The starting design is a nanobody of 126 residues, modelled against an EthD domain-containing protein from Exophiala mesophila.

Target sequence: MTANPGTIALHVLYPRDETSTFNLEYYLSTHMALAEKAWKEHGLLTYNVIEAPDPKSPYSIATFLTWEARGESGMDGVMAGFASELGKALAEDVPNFSNRTPAVVVGPVKASNSV

Starting design: DVQLVESGGGLVQAGGSLRVSCAASGRTGGIAAMGWFRQAPGKEREFVAAIISSDGSTYYADSVKGRFTISRDSAKNTVYLQMNSLKPEDTAVYYCAAKRYDFDDLLYEEEVYHYWGQGTQVTVSS

Residues are numbered sequentially along each chain, not by an antibody scheme. The binder's CDR3 lies across a helical stretch of the target and a neighboring strand. Its D102 pairs backbone to backbone with target P102 and V104, while Y101 and F103 pack against target F82 and V104. CDR1 reaches target N96 and T101. Every structure and outcome described here is computed, not measured. Each mutant is built on the working design, the best so far, and compared with it.

## R27Q

Binder R27, in CDR1, hydrogen-bonds to target N96. The R27Q variant is predicted to engage the target far less strongly than the starting design. It has no reliable pose, which suggests that arginine's reach or charge helps hold CDR1 in place.

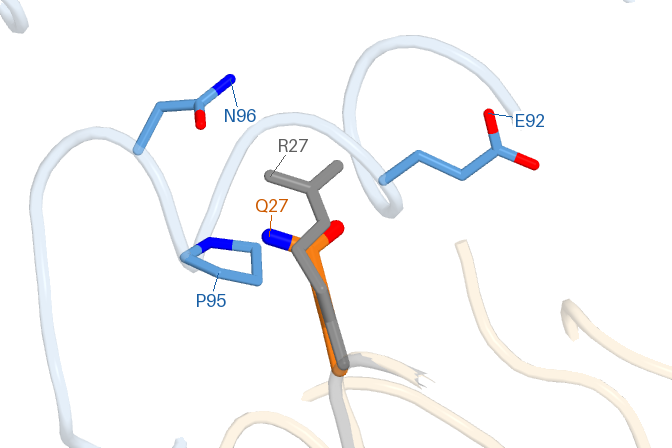
R27Q laid onto the earlier pose near target E92, P95 and N96, with the old side chain gray, the new one orange and target residues blue. The close-ups each come from a single predicted structure, whose polar contacts are dashed; the text goes by what most predictions agree on, which may be fewer bonds.

## L106M and H114M

In the binder's CDR3, L106 grazes target M79 and V106, while H114 hydrogen-bonds to the backbone of target F82 and packs against K88 and A91. Modelling suggests that with both changed to methionine, the binder loses affinity. Its placement becomes uncertain. Methionine cannot reproduce the histidine's hydrogen bond, but either mutation could be responsible.

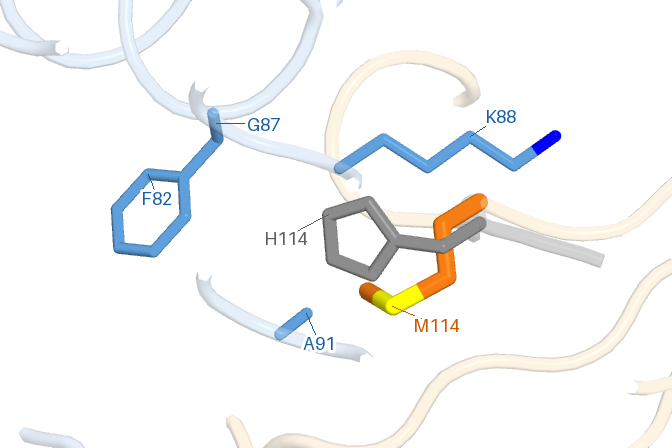
H114M beside target F82, K88 and A91.

## L106I and E111D

This mutant branches binder L106 closer to its backbone and shortens E111, which rests on target M79 and A83. The computed verdict is greatly reduced binding, with no dependable pose. Aspartate may fall short of the helix, although the isoleucine could also be at fault.

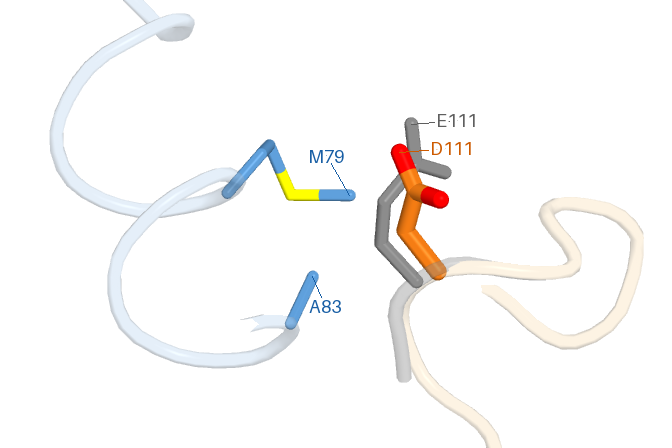
E111D laid onto the earlier pose beside target M79 and A83.

## Y101E

Binder Y101 sits among target F82, A91, P102 and V104. In the model, Y101E seems highly unfavorable to binding. No convincing complex forms, probably because a carboxylate is costly to bury on a nonpolar patch and cannot replace the ring's packing.

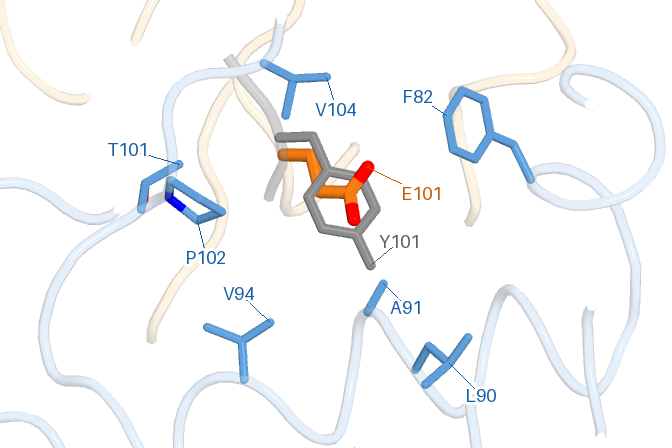
Y101E among target F82, A91, P102 and V104.

## R100W

Binder R100, in CDR3, lies against target P95. The takeaway for R100W is that predicted binding deteriorates sharply. The pose is unresolved. Aromatic rings often stack well on proline, but this site may need a flexible or positively charged side chain.

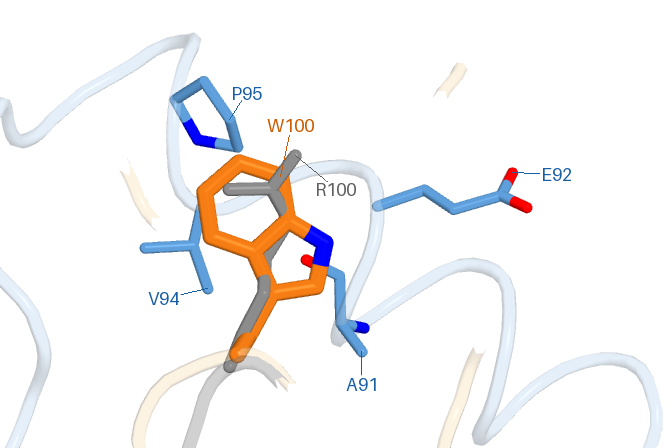
R100W laid onto the earlier pose near target E92 and P95.

## G30P and Y101F

The backbone of binder G30 hydrogen-bonds to target T101, and binder Y101 covers the patch around target F82. The G30P/Y101F variant is expected to bind much more weakly than the working design, and it cannot be placed with confidence. Proline restricts the backbone and removes its amide hydrogen, while phenylalanine lacks tyrosine's hydroxyl. Either could explain the loss.

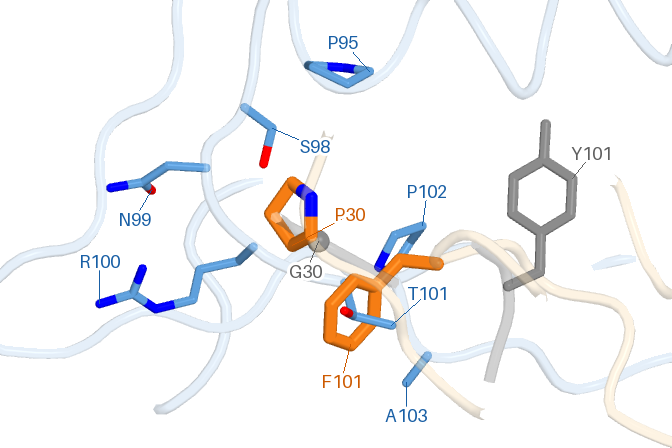
G30P and Y101F laid onto the earlier pose near target P95, N99, T101 and P102.

## H114R

Arginine replaces binder H114, which meets target F82, K88 and A91. Modelling suggests a large loss of affinity. No trustworthy pose emerges. The site may favor histidine's compact ring, and a positive charge near target K88 could add repulsion.

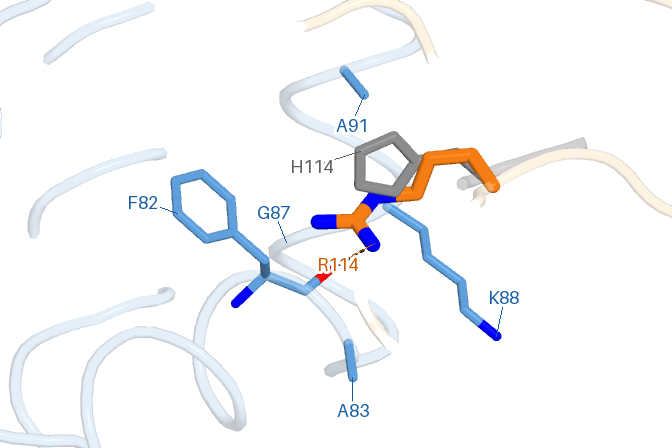
H114R beside target F82, K88 and A91.

## R100N

Binder R100, which packs on target P95, becomes a small polar residue. The predicted verdict on R100N is much weaker binding, again without a settled pose. Since tryptophan also fares badly, arginine's combination of length and charge seems to matter, perhaps because the acidic target E92 is nearby.

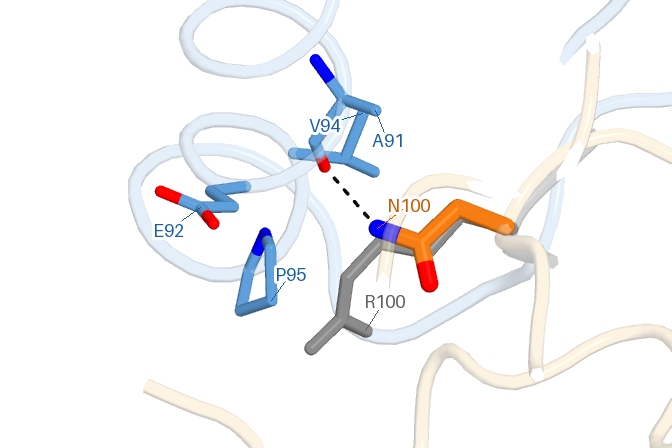
R100N near target E92 and P95.

## K99N

Binder K99, near the start of CDR3, makes no consistent contact with the target. K99N appears strongly favorable to predicted binding, and this mutant becomes the working design.

The asparagine makes no steady contact either. Elsewhere, binder V112 now packs against target M79, F103 leaves target V106, and H114 loses both its hydrogen bond to target F82 and its contact with K88. These shifts do not explain the gain, which may come from a change in how CDR3 folds.

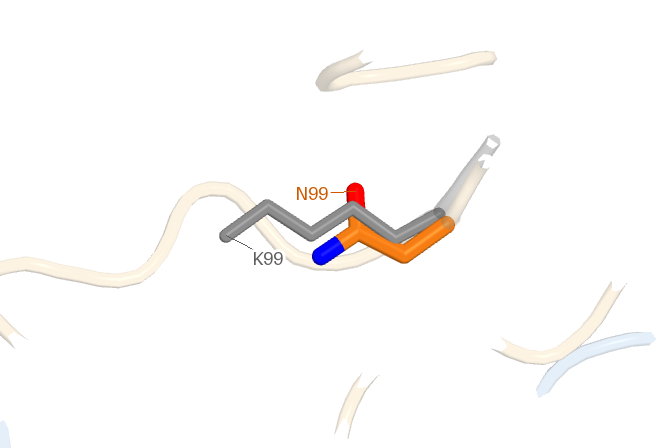
K99N, with no target residue close enough to be drawn.

## Y101K

In the new working design, binder Y101 still contacts target F82, A91, P102 and V104. With Y101K, computed binding falls steeply and the pose is no longer well defined. Both charges now do poorly here, consistent with a patch that prefers an uncharged ring.

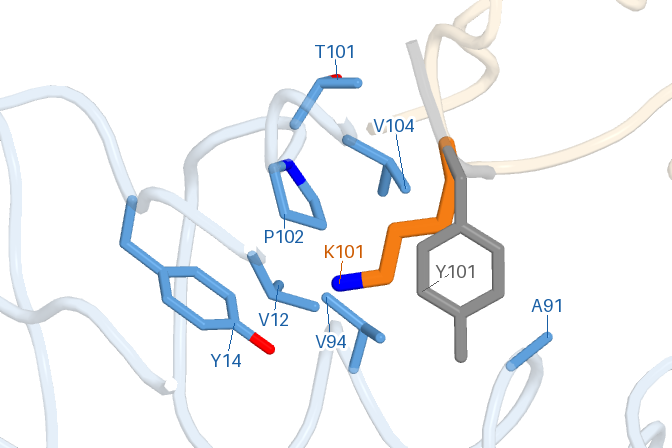
Y101K laid onto the earlier pose near target A91, P102 and V104.

## G29F

Binder G29, in CDR1, has no lasting contact with the target. The G29F variant is predicted to bind about as strongly as the working design and is not carried forward. The ring reaches target N99, but packing against this polar residue apparently adds little.

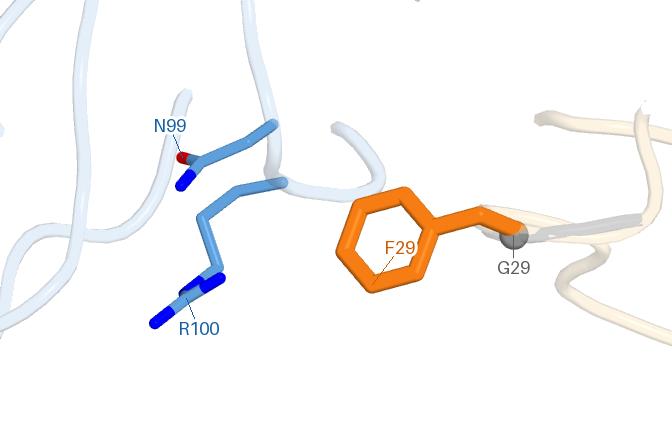
G29F beside target N99 and R100.

## Y101W and H114N

This mutant enlarges binder Y101 on the patch around target F82 and shrinks H114, which now touches only target A91. Modelling suggests that the binder loses much of its affinity. Both new residues keep their predecessors' partners, and binder F103 regains target V106, so the contacts do not account for the loss.

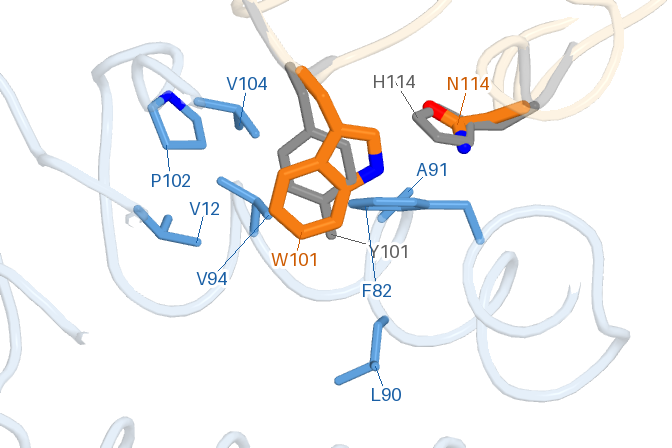
Y101W and H114N near target F82, A91, P102 and V104.

## Y101W

Here tryptophan replaces binder Y101 on the same patch, with H114 left intact. The modelled verdict is reduced binding. The larger ring keeps the old contacts and also reaches target W39 and L90, yet it may fit less comfortably or miss the tyrosine hydroxyl. The loss is milder than in the double mutant, implying that H114N is also harmful, at least alongside tryptophan.

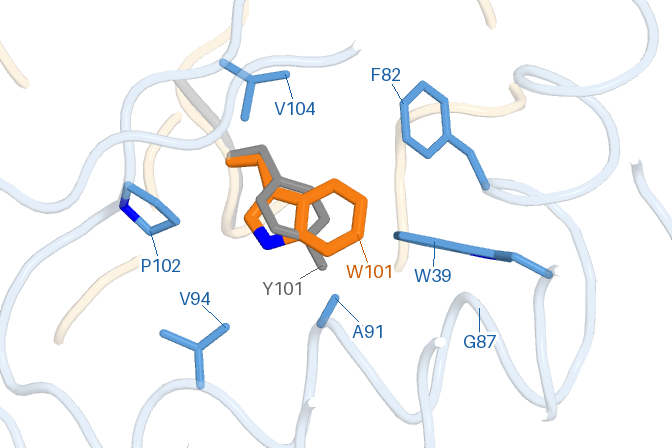
Y101W among target W39, F82, A91, P102 and V104.

## L106Y and Y108D

Binder L106 now rests on target V106, while Y108, also in CDR3, has no stable contact. Together, L106Y and Y108D seem favorable to binding in the model, and both enter the working design.

Binder Y106 spans target M75, M79 and V106, and F103 returns to target V106. D108 stays clear of the target. Better coverage of this hydrophobic surface is a plausible cause, though neither mutation is tested alone.

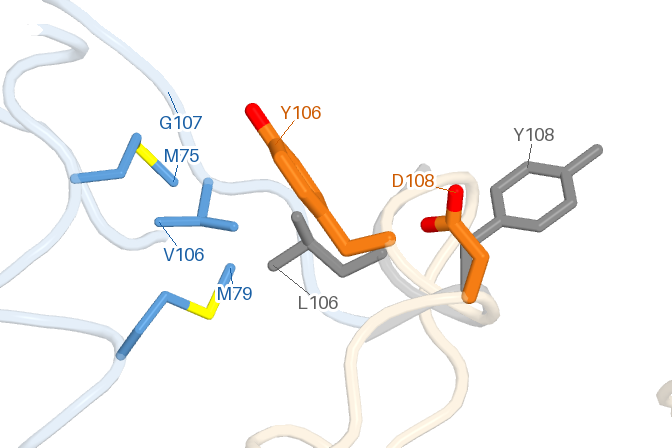
L106Y and Y108D near target M75, M79 and V106.

## Y106N

The newly placed binder Y106 lies over target M75, M79 and V106. For Y106N, the prediction is that binding deteriorates severely. No credible pose remains, presumably because a small amide cannot cover these nonpolar side chains. This supports the importance of position 106 without settling what Y108D contributes.

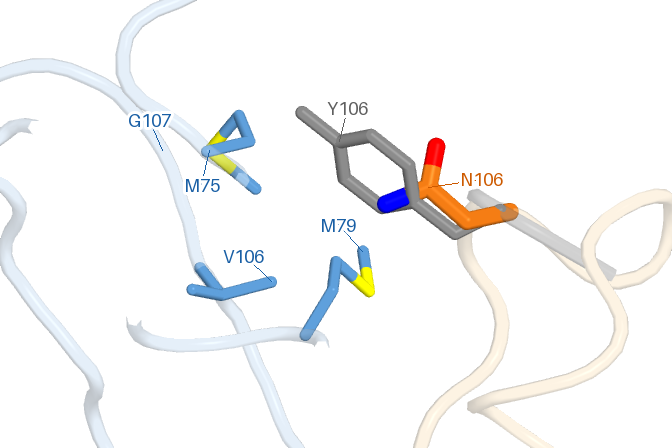
Y106N laid onto the earlier pose beside target M75, M79 and V106.

## R27Q and R100G

Binder R27 and R100 both pack against target P95, and R27 also hydrogen-bonds to target N96. The R27Q/R100G variant is predicted to engage the target far more weakly than the working design. Binder Q27 only brushes target P95, G100 only skims target T101 and P102, and D1 stops packing on target E92. The blame cannot be divided, but the result agrees with the earlier single mutations at both arginines.

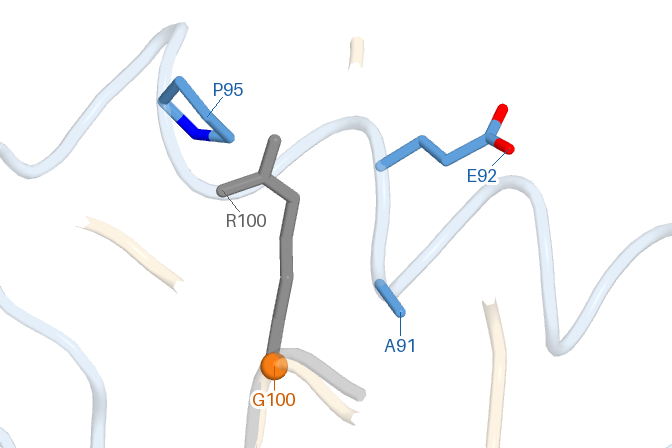
R100G near target A91, E92 and P95.

## Y115V

Binder Y115, at the end of CDR3, packs against target E92. Modelling suggests that with Y115V the binder gains affinity, and the mutation is kept.

Valine has no steady contact of its own. Instead, binder R27 forms a salt bridge with target E92 and a hydrogen bond to its backbone, while framework residue D1 trades packing on E92 for a backbone hydrogen bond. Removing the ring probably opens the glutamate to better polar partners.

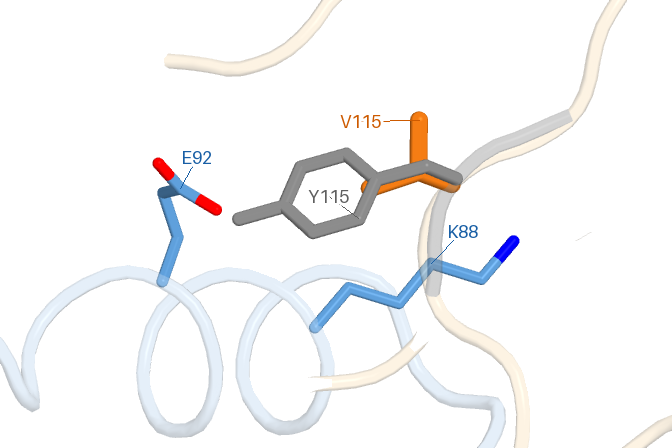
Y115V near target K88 and E92.

## Y113N

Binder Y113, in CDR3, makes only glancing contact with target K88. The computed verdict on Y113N is sharply reduced binding, and the pose becomes unreliable. So faint a contact does not explain this, and the ring may instead support the loop's shape.

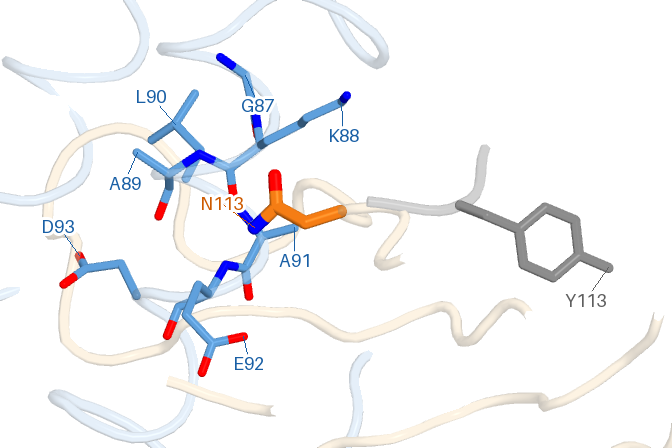
Y113N laid onto the earlier pose near target K88, A91 and E92.

## What the target favors

The best design carries K99N, L106Y, Y108D and Y115V. It is predicted to bind far better than the starting design, with a confidently modelled interface.

Final design: DVQLVESGGGLVQAGGSLRVSCAASGRTGGIAAMGWFRQAPGKEREFVAAIISSDGSTYYADSVKGRFTISRDSAKNTVYLQMNSLKPEDTAVYYCAANRYDFDDYLDEEEVYHVWGQGTQVTVSS

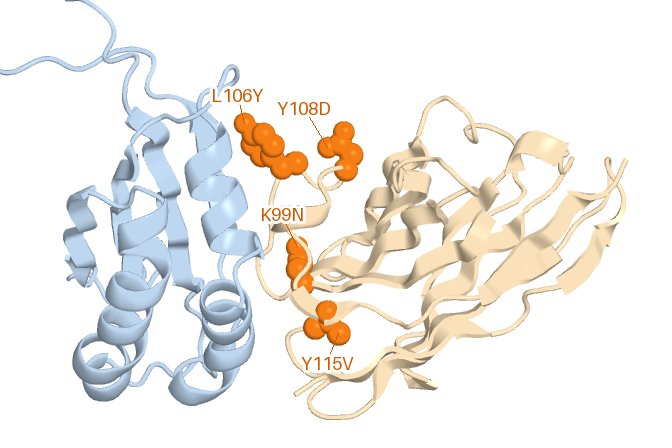
The final complex, with the target pale blue, the binder pale orange and the side chains that differ from the start as orange spheres.

The predictions favor a CDR3 that pairs with the target's strand through the backbone of binder D102 and covers the nonpolar surface beside it. Tyrosine is preferred at binder position 101, where it packs on target F82, A91, P102 and V104 and, in the final model, hydrogen-bonds to the backbone of A91. Binder F103 and a large aromatic residue at 106 extend the coverage to target V106, M75 and M79, with binder E111 and V112 also resting on M79.

Around target E92, P95 and N96, the models favor arginines at binder positions 27 and 100, both of which end up salt-bridged to E92. They also favor histidine at 114, which hydrogen-bonds to E92, and valine over tyrosine at 115. Where the binder has little direct contact, asparagine is preferred to lysine at 99, and tyrosine to asparagine at 113.

The predictions argue against a charge or a larger ring at binder position 101, a small polar residue at 106, and replacing R27, R100 or H114. Added contacts alone do not ensure better predicted binding, as G29F and Y101W show.